# Shaping a minibinder for a fungal tautomerase-like protein

The target is a tautomerase cis-CaaD-like domain-containing protein from Coniophora puteana. Its binding site is largely helical, with contributions from a loop and the end of the chain.

Target sequence: MPAYEVEHICSLSESQKDEIAAAITKIHCSLFKAAPVFVNVRFTDISIHHTYVAGRKSKNNRIFANLRWGPERTSSQIDDLCNSIIAEWKKIVGGEGDKSMNSIFVLGNIIGGIEHGFSVPQAGHDREWAAQNLPAFKKLAEEGNQDYQVLVDAIEGGHAFR

Starting minibinder, 91 residues long: GWALYELTVEYDGEEYEADVWVDEDELPDDGKPETVIAFPESDDPDRPAPLVLLELYDDDDDEDERDITAYAVKRNDQDVKREIPATLRRV

The two are predicted to dock like this:
Amino acid sequence: MPAYEVEHICSLSESQKDEIAAAITKIHCSLFKAAPVFVNVRFTDISIHHTYVAGRKSKNNRIFANLRWGPERTSSQIDDLCNSIIAEWKKIVGGEGDKSMNSIFVLGNIIGGIEHGFSVPQAGHDREWAAQNLPAFKKLAEEGNQDYQVLVDAIEGGHAFR
Amino acid sequence: GWALYELTVEYDGEEYEADVWVDEDELPDDGKPETVIAFPESDDPDRPAPLVLLELYDDDDDEDERDITAYAVKRNDQDVKREIPATLRRV
Repeated sequence: MPAYEVEHICSLSESQKDEIAAAITKIHCSLFKAAPVFVNVRFTDISIHHTYVAGRKSKNNRIFANLRWGPERTSSQIDDLCNSIIAEWKKIVGGEGDKSMNSIFVLGNIIGGIEHGFSVPQAGHDREWAAQNLPAFKKLAEEGNQDYQVLVDAIEGGHAFR
Repeated sequence: GWALYELTVEYDGEEYEADVWVDEDELPDDGKPETVIAFPESDDPDRPAPLVLLELYDDDDDEDERDITAYAVKRNDQDVKREIPATLRRV
């Protein structure tokens, strides 16, 4: 359900993109009790775009984190999300000059949607949603989709979407 | 592929739990650890849970518990850390 948009001015290798996407997926799922199959990450090379900060041309890497939002999500959780992503970026890419992650903006803008044929629940309604869709998730797992097998195991264990 | 683990830590005399996602196919096989951040929760606002940094090793043990080192870290500077007791068990 989240959609992370990574805008980068610096060059990123395929390996760095793979590592960043995995890091975001781990952090999001561990923090918000989600599952990897529903975490989306996209990279956009913005080196040819004009970007400005303080009215001046700037070379900035940035992330837009498009999330569901509800009153149960705290500013402390948002700080943990952002600081943890920045820490992983520093390890994978770097922390200086054109390589630093300059900003992460969290947008509570996913109020609904459709993902893989499933309605996206509002934040705070995960437990009912998971119970309602579990038979369909199990069918996909039985058809050989390992991502849904992992999801089913996490839901039935009481770890995801609770 | 992705696997879910249950972390238990002891911090300042209290026990805390967290769920930790790991991509087991991406664990380093050269003796270096994979680092993962965990977010234990607390029901008590007077006893906040620590932010935890884990070092996981690729191990061939068939047991559900993984060999780890865990640190409580400062939320705004994860280089400031203190080792704490922890167990990590595959769900």

All effects on binding are estimated from computed structures, and none has been tested by experiment. Each variant is built from the baseline, the best design so far, and compared with it.

## 1. L4->A/F39->W/E41->F

Binder L4, on the first strand, rests against target A154 and H159. In a binder loop, F39 covers target I27, S30, L31 and D80, while E41 forms a salt bridge with target K33. With all three replaced, the variant is expected to be a much weaker binder and is discarded.

The alanine only grazes target A154, and the new phenylalanine finds no lasting partner. The tryptophan keeps its predecessor's contacts and adds target S84. Lost packing and charge pairing may outweigh that gain, but the changes cannot be judged separately.

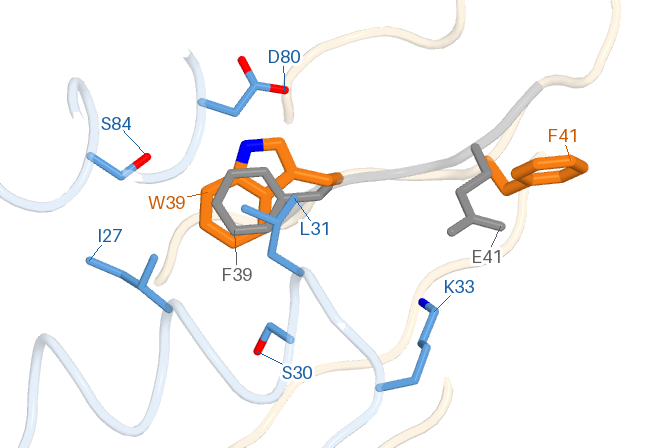
Binder F39->W/E41->F near target I27, L31, K33 and D80, with old side chains gray, new ones orange and target residues blue. In every panel, a dashed line is a polar contact in that particular model; a bond that most other predictions lack is treated as absent in the text.

## 2. W21->L

Binder W21, on the second strand, nestles among target C29, A35, P36, V150 and A154. It also hydrogen bonds to the backbone of target A34 and, through its own backbone, to target S30. Leucine here is expected to give a weaker binder, so tryptophan stays.

Only the contacts with target C29 and P36 survive. Leucine probably cannot replace the broad indole ring and its hydrogen bond donor.

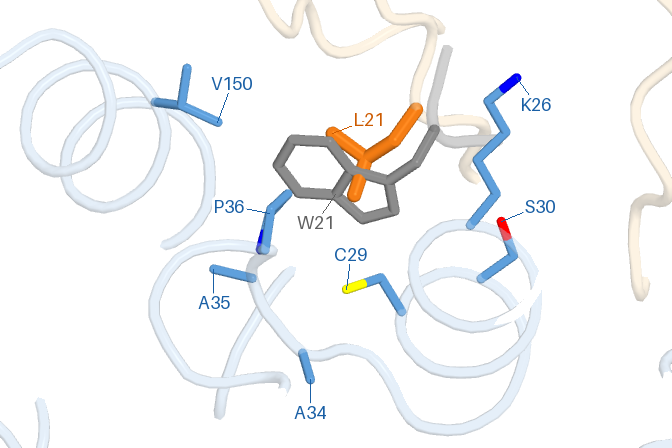
Binder W21->L among target C29, S30, A34, A35, P36 and V150.

## 3. W21->M

Flexible methionine now replaces the same binder tryptophan, which spans from target P36 to A154. The result is expected to be a weaker binder and is set aside.

Methionine reaches target P36 and V150, but the hydrogen bonds disappear. Together with leucine, it suggests that hydrophobicity alone is insufficient at this position.

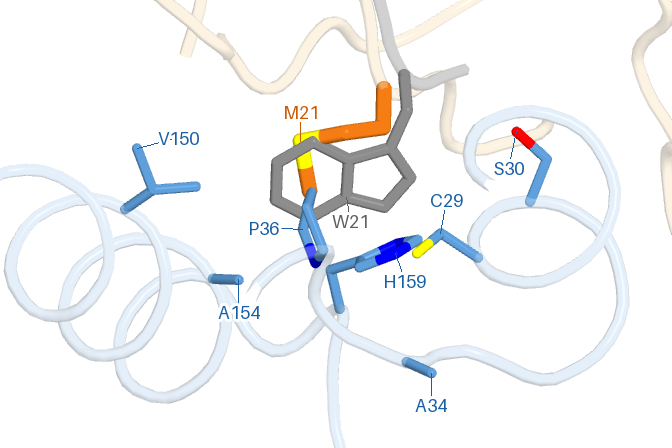
Binder W21->M beside target C29, A34, P36, V150 and A154.

## 4. E41->L

This change puts leucine in place of the binder loop glutamate that pairs with target K33. A weaker binder is expected, and the baseline stands.

Leucine merely brushes the lysine. Since other contacts are unchanged, the missing salt bridge is the likely cause.

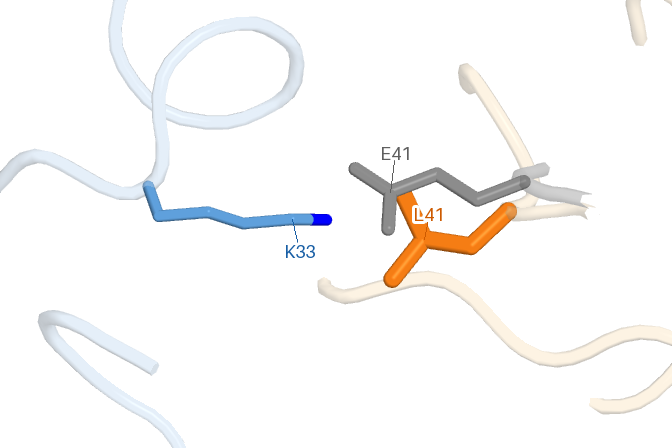
Binder E41->L next to target K33.

## 5. L4->F

Binder L4, which touches target A154 and H159, becomes a larger, aromatic residue. This variant is expected to be a weaker binder and is not kept.

Phenylalanine retains target H159 but loses A154. Binder E6 gains contact with that histidine, while binder V91 loses it. The ring may fit this patch less well than a branched aliphatic chain.

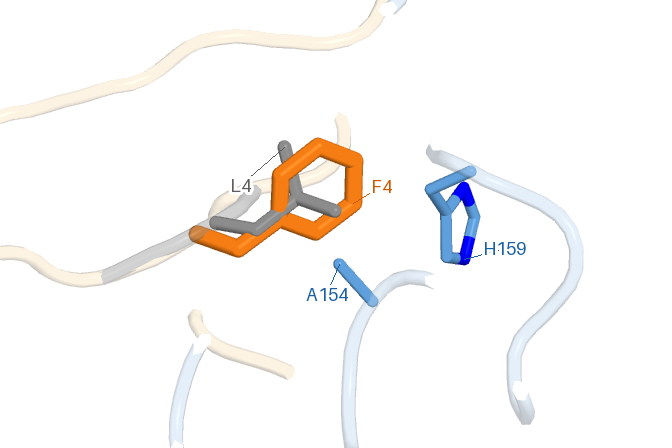
Binder L4->F beside target A154 and H159.

## 6. T35->R

On the third strand, binder T35 hydrogen bonds to target K91. With arginine in its place, the design is expected to be a stronger binder and becomes the baseline.

Arginine lies along target E88 and K91, forms a salt bridge with E88, and bonds through its backbone to target K26. Elsewhere, binder I37 and Q78 engage target S84, and binder D79 pairs with target K91. These gains apparently outweigh the repulsion between the arginine and the nearby K91.

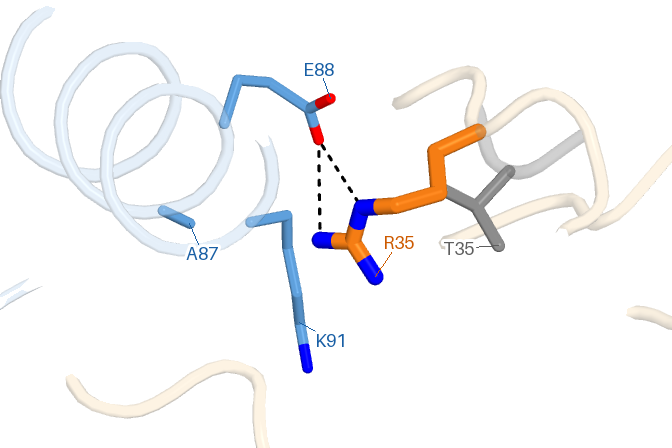
Binder T35->R near target A87, E88 and K91.

## 7. Q78->F

Binder loop residue Q78 hydrogen bonds to target S84 and touches A87. Replacing it with phenylalanine is expected to make a stronger binder, and the change is carried forward.

The ring packs against both residues, and binder I37 gains contact with target I27. Burying more of this helical surface plausibly compensates for losing both the hydrogen bond and the salt bridge from binder D79 to target K91.

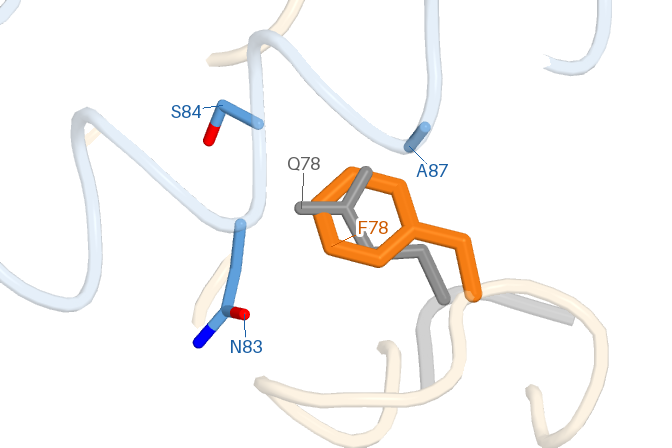
Binder Q78->F beside target N83, S84 and A87.

## 8. D19->N/R35->S/E41->D

Binder D19, on the second strand, touches and hydrogen bonds to target H159 and pairs with R162. Binder R35 and E41 form salt bridges with target E88 and K33, respectively. The combined variant is expected to be a weaker binder and is dropped.

Asparagine bonds to the backbone of target H159, serine bonds to target K91, and aspartate preserves the pairing with target K33. The lost bridges to target R162 and E88 may explain the decline, although neither loss is isolated here.

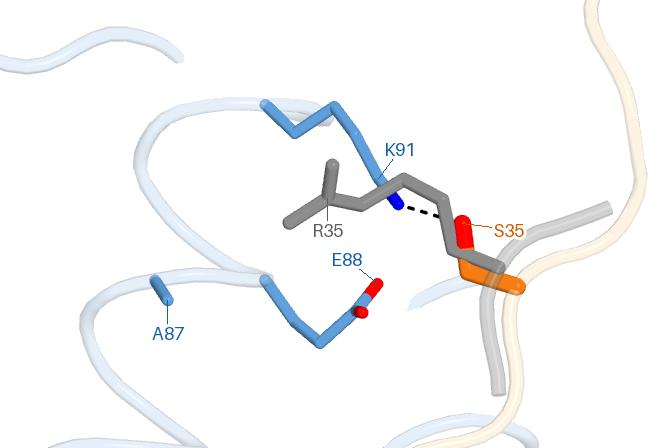
Binder R35->S near target A87, E88 and K91.

## 9. I37->L

Binder I37, on the third strand, sits against target I27, S84 and E88. Its isomer leucine is expected to yield a much weaker binder, so isoleucine remains.

Leucine keeps target I27 and S84 but loses E88. Nearby binder R35 also loses its hold on target E88 and its backbone bond to target K26. Isoleucine's branching, which generally suits strands, may help position this whole segment.

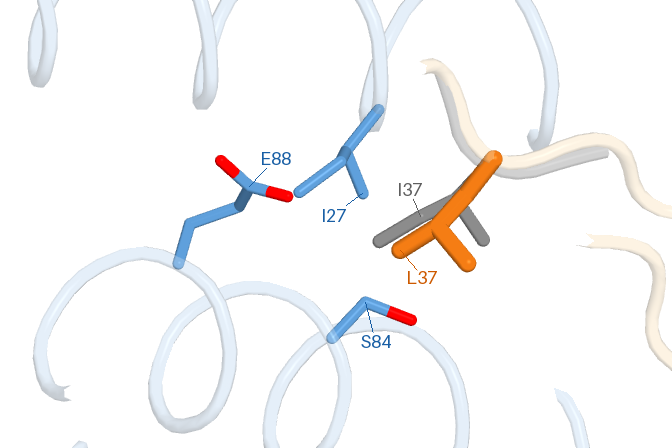
Binder I37->L among target I27, S84 and E88.

## 10. D12->E

Binder D12 lies in a loop and makes no persistent contact with the target. With glutamate there, the binder is expected to be about as strong as before, and the baseline is retained.

The longer side chain also finds no partner. Preserving the charge away from the interface probably disturbs little.

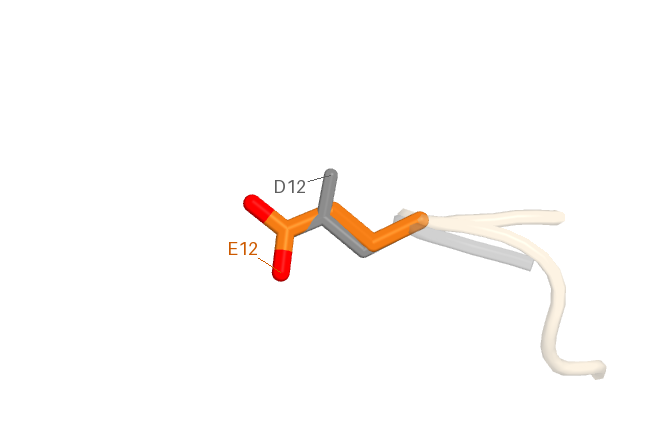
Binder D12->E, with no target residue near enough to be drawn.

## 11. E34->D/R35->M/F39->G

On the third strand, binder E34 pairs with target K26 and binder R35 with target E88. Binder F39 covers target I27, S30, L31, D80 and S84. Changing all three is expected to produce a far weaker binder, and none is adopted.

Aspartate keeps its salt bridge, but methionine and glycine make only glancing contact. Removing both a charge pair and an aromatic ring is the likely cost, in unknown proportions.

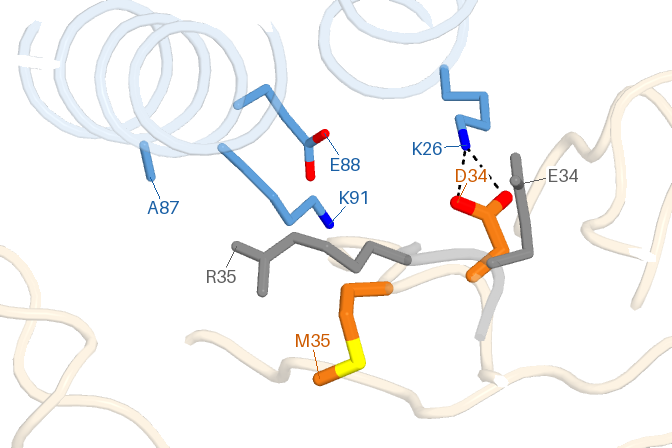
Binder E34->D/R35->M near target K26, A87, E88 and K91.

## 12. L4->R

In the current baseline, binder L4 leans on target H159. The arginine variant is expected to be a weaker binder, leaving the baseline as it is.

Arginine keeps that contact and hydrogen bonds to the backbone of target G157. However, binder W2, E6 and W21 lose contact with target A22, H159 and A35, respectively. The new bond seems to come at the expense of the surrounding packing.

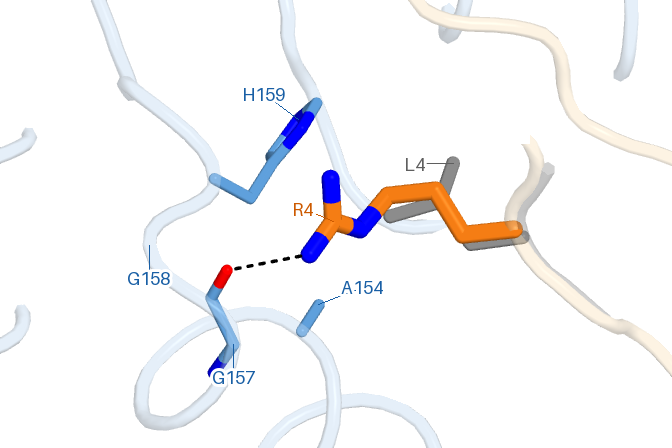
Binder L4->R beside target A154, G157, G158 and H159.

## 13. W2->H

Binder W2, on the first strand, spreads across target A22, T25, K26 and P36. Histidine is expected to make this a weaker binder, so the change is dropped.

The smaller ring reaches only target P36, and binder R35 loses its backbone bond to target K26 and its packing against E88. Tryptophan's breadth probably matters for covering this helix face.

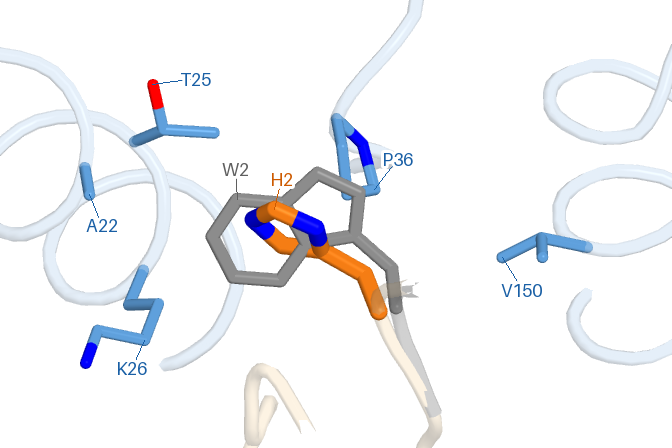
Binder W2->H among target A22, T25, K26 and P36.

## 14. D19->P/R35->Y/L51->R

Binder D19 engages target H159 and R162, binder R35 pairs with target E88, and binder loop residue L51 only skims target D80. Together, their replacements are expected to give a weaker binder and are not carried forward.

The new arginine forms a salt bridge with target D80. Proline, however, gives up the aspartate's contacts, and tyrosine keeps target K26 and K91 but loses E88. Those losses may exceed the gain, and proline could also strain the strand.

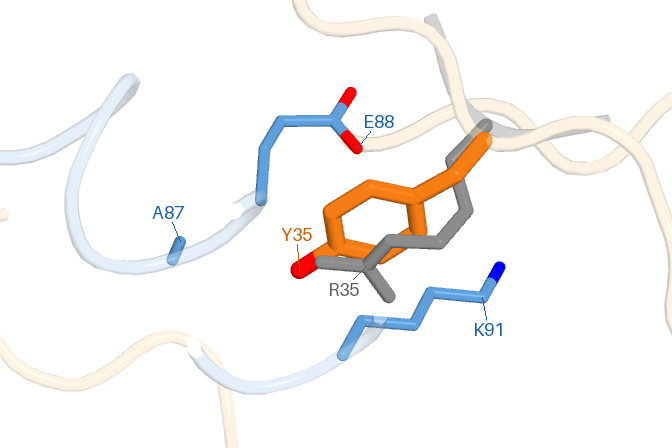
Binder R35->Y near target A87, E88 and K91.

## 15. R35->L

Here binder R35, which lies along target E88 and K91, is changed on its own. The design is expected to be a weaker binder, so arginine stays.

Leucine preserves the packing against target K91 and the backbone bond to K26, but neither it nor binder I37 contacts target E88. This supports the inference that reaching the glutamate accounts for much of arginine's advantage.

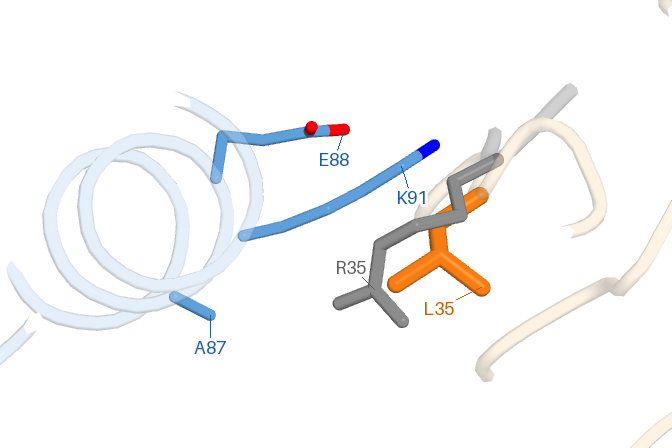
Binder R35->L near target A87, E88 and K91.

## 16. L4->I/E26->Q/R75->K

Binder L4 touches target H159. In the binder's loops, E26 has no stable partner on the target, while R75 pairs with target D80 and bonds through its backbone to target N83. This variant is expected to be a stronger binder, and all three changes are kept.

Isoleucine contacts both target A154 and H159, glutamine hydrogen bonds to target K26, and lysine preserves the arginine's interactions. Either the added packing or the new bond could help, but no single change can be credited.

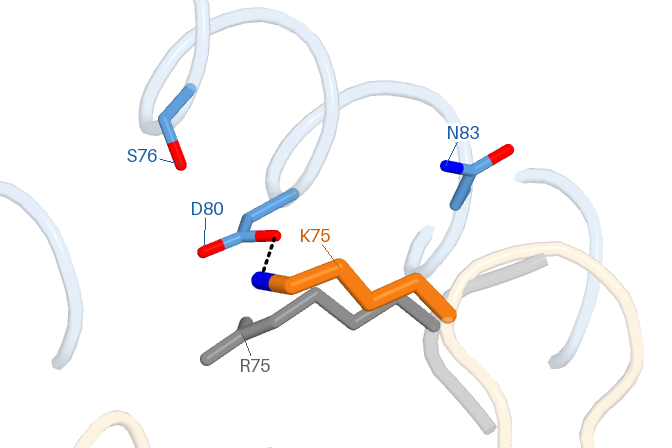
Binder R75->K near target S76, D80 and N83.

## What the target wants from a binder

The best design overall is variant 16, which carries L4->I/E26->Q/T35->R/R75->K/Q78->F. It is expected to be a much stronger binder than the starting design, and its interface is predicted with confidence.

Final sequence: GWAIYELTVEYDGEEYEADVWVDEDQLPDDGKPERVIAFPESDDPDRPAPLVLLELYDDDDDEDERDITAYAVKKNDFDVKREIPATLRRV

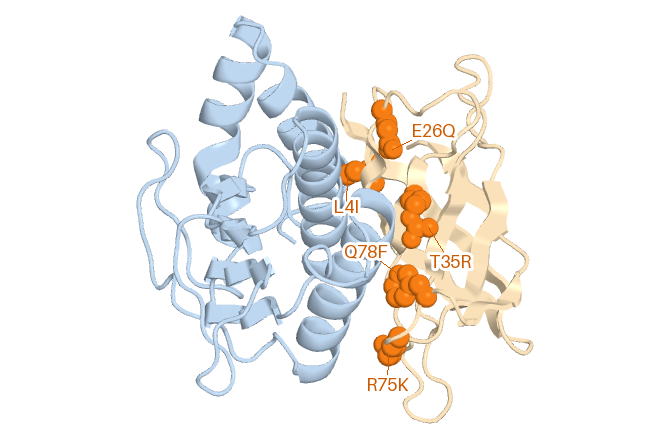
The final complex, with the target pale blue, the binder pale orange and side chains that differ from the start as orange spheres.

The predictions favor broad aromatic side chains at several binder positions: tryptophans at 2 and 21 around target P36, and phenylalanine at 78 over target S84 and A87. Binder F39 covers target I27 and L31, though it is never changed alone. Aliphatic shape also appears to matter, with isoleucine preferred at binder position 37, and leucine or isoleucine at 4.

Around this packing, the models favor complementary charges. Binder position 35 calls for an arginine that reaches target E88, and binder position 41 for an acid, which pairs with target K33 in earlier baselines, though not steadily in the final model. The final design also places binder E34 and Q26 against target K26, binder D19 against target H159, and binder K75 against target D80, but their individual worth is unresolved.

The predictions argue against shrinking either tryptophan, placing phenylalanine or arginine at binder position 4, and trading a salt bridge for a hydrophobic side chain. At binder position 37, even the seemingly conservative leucine is best avoided.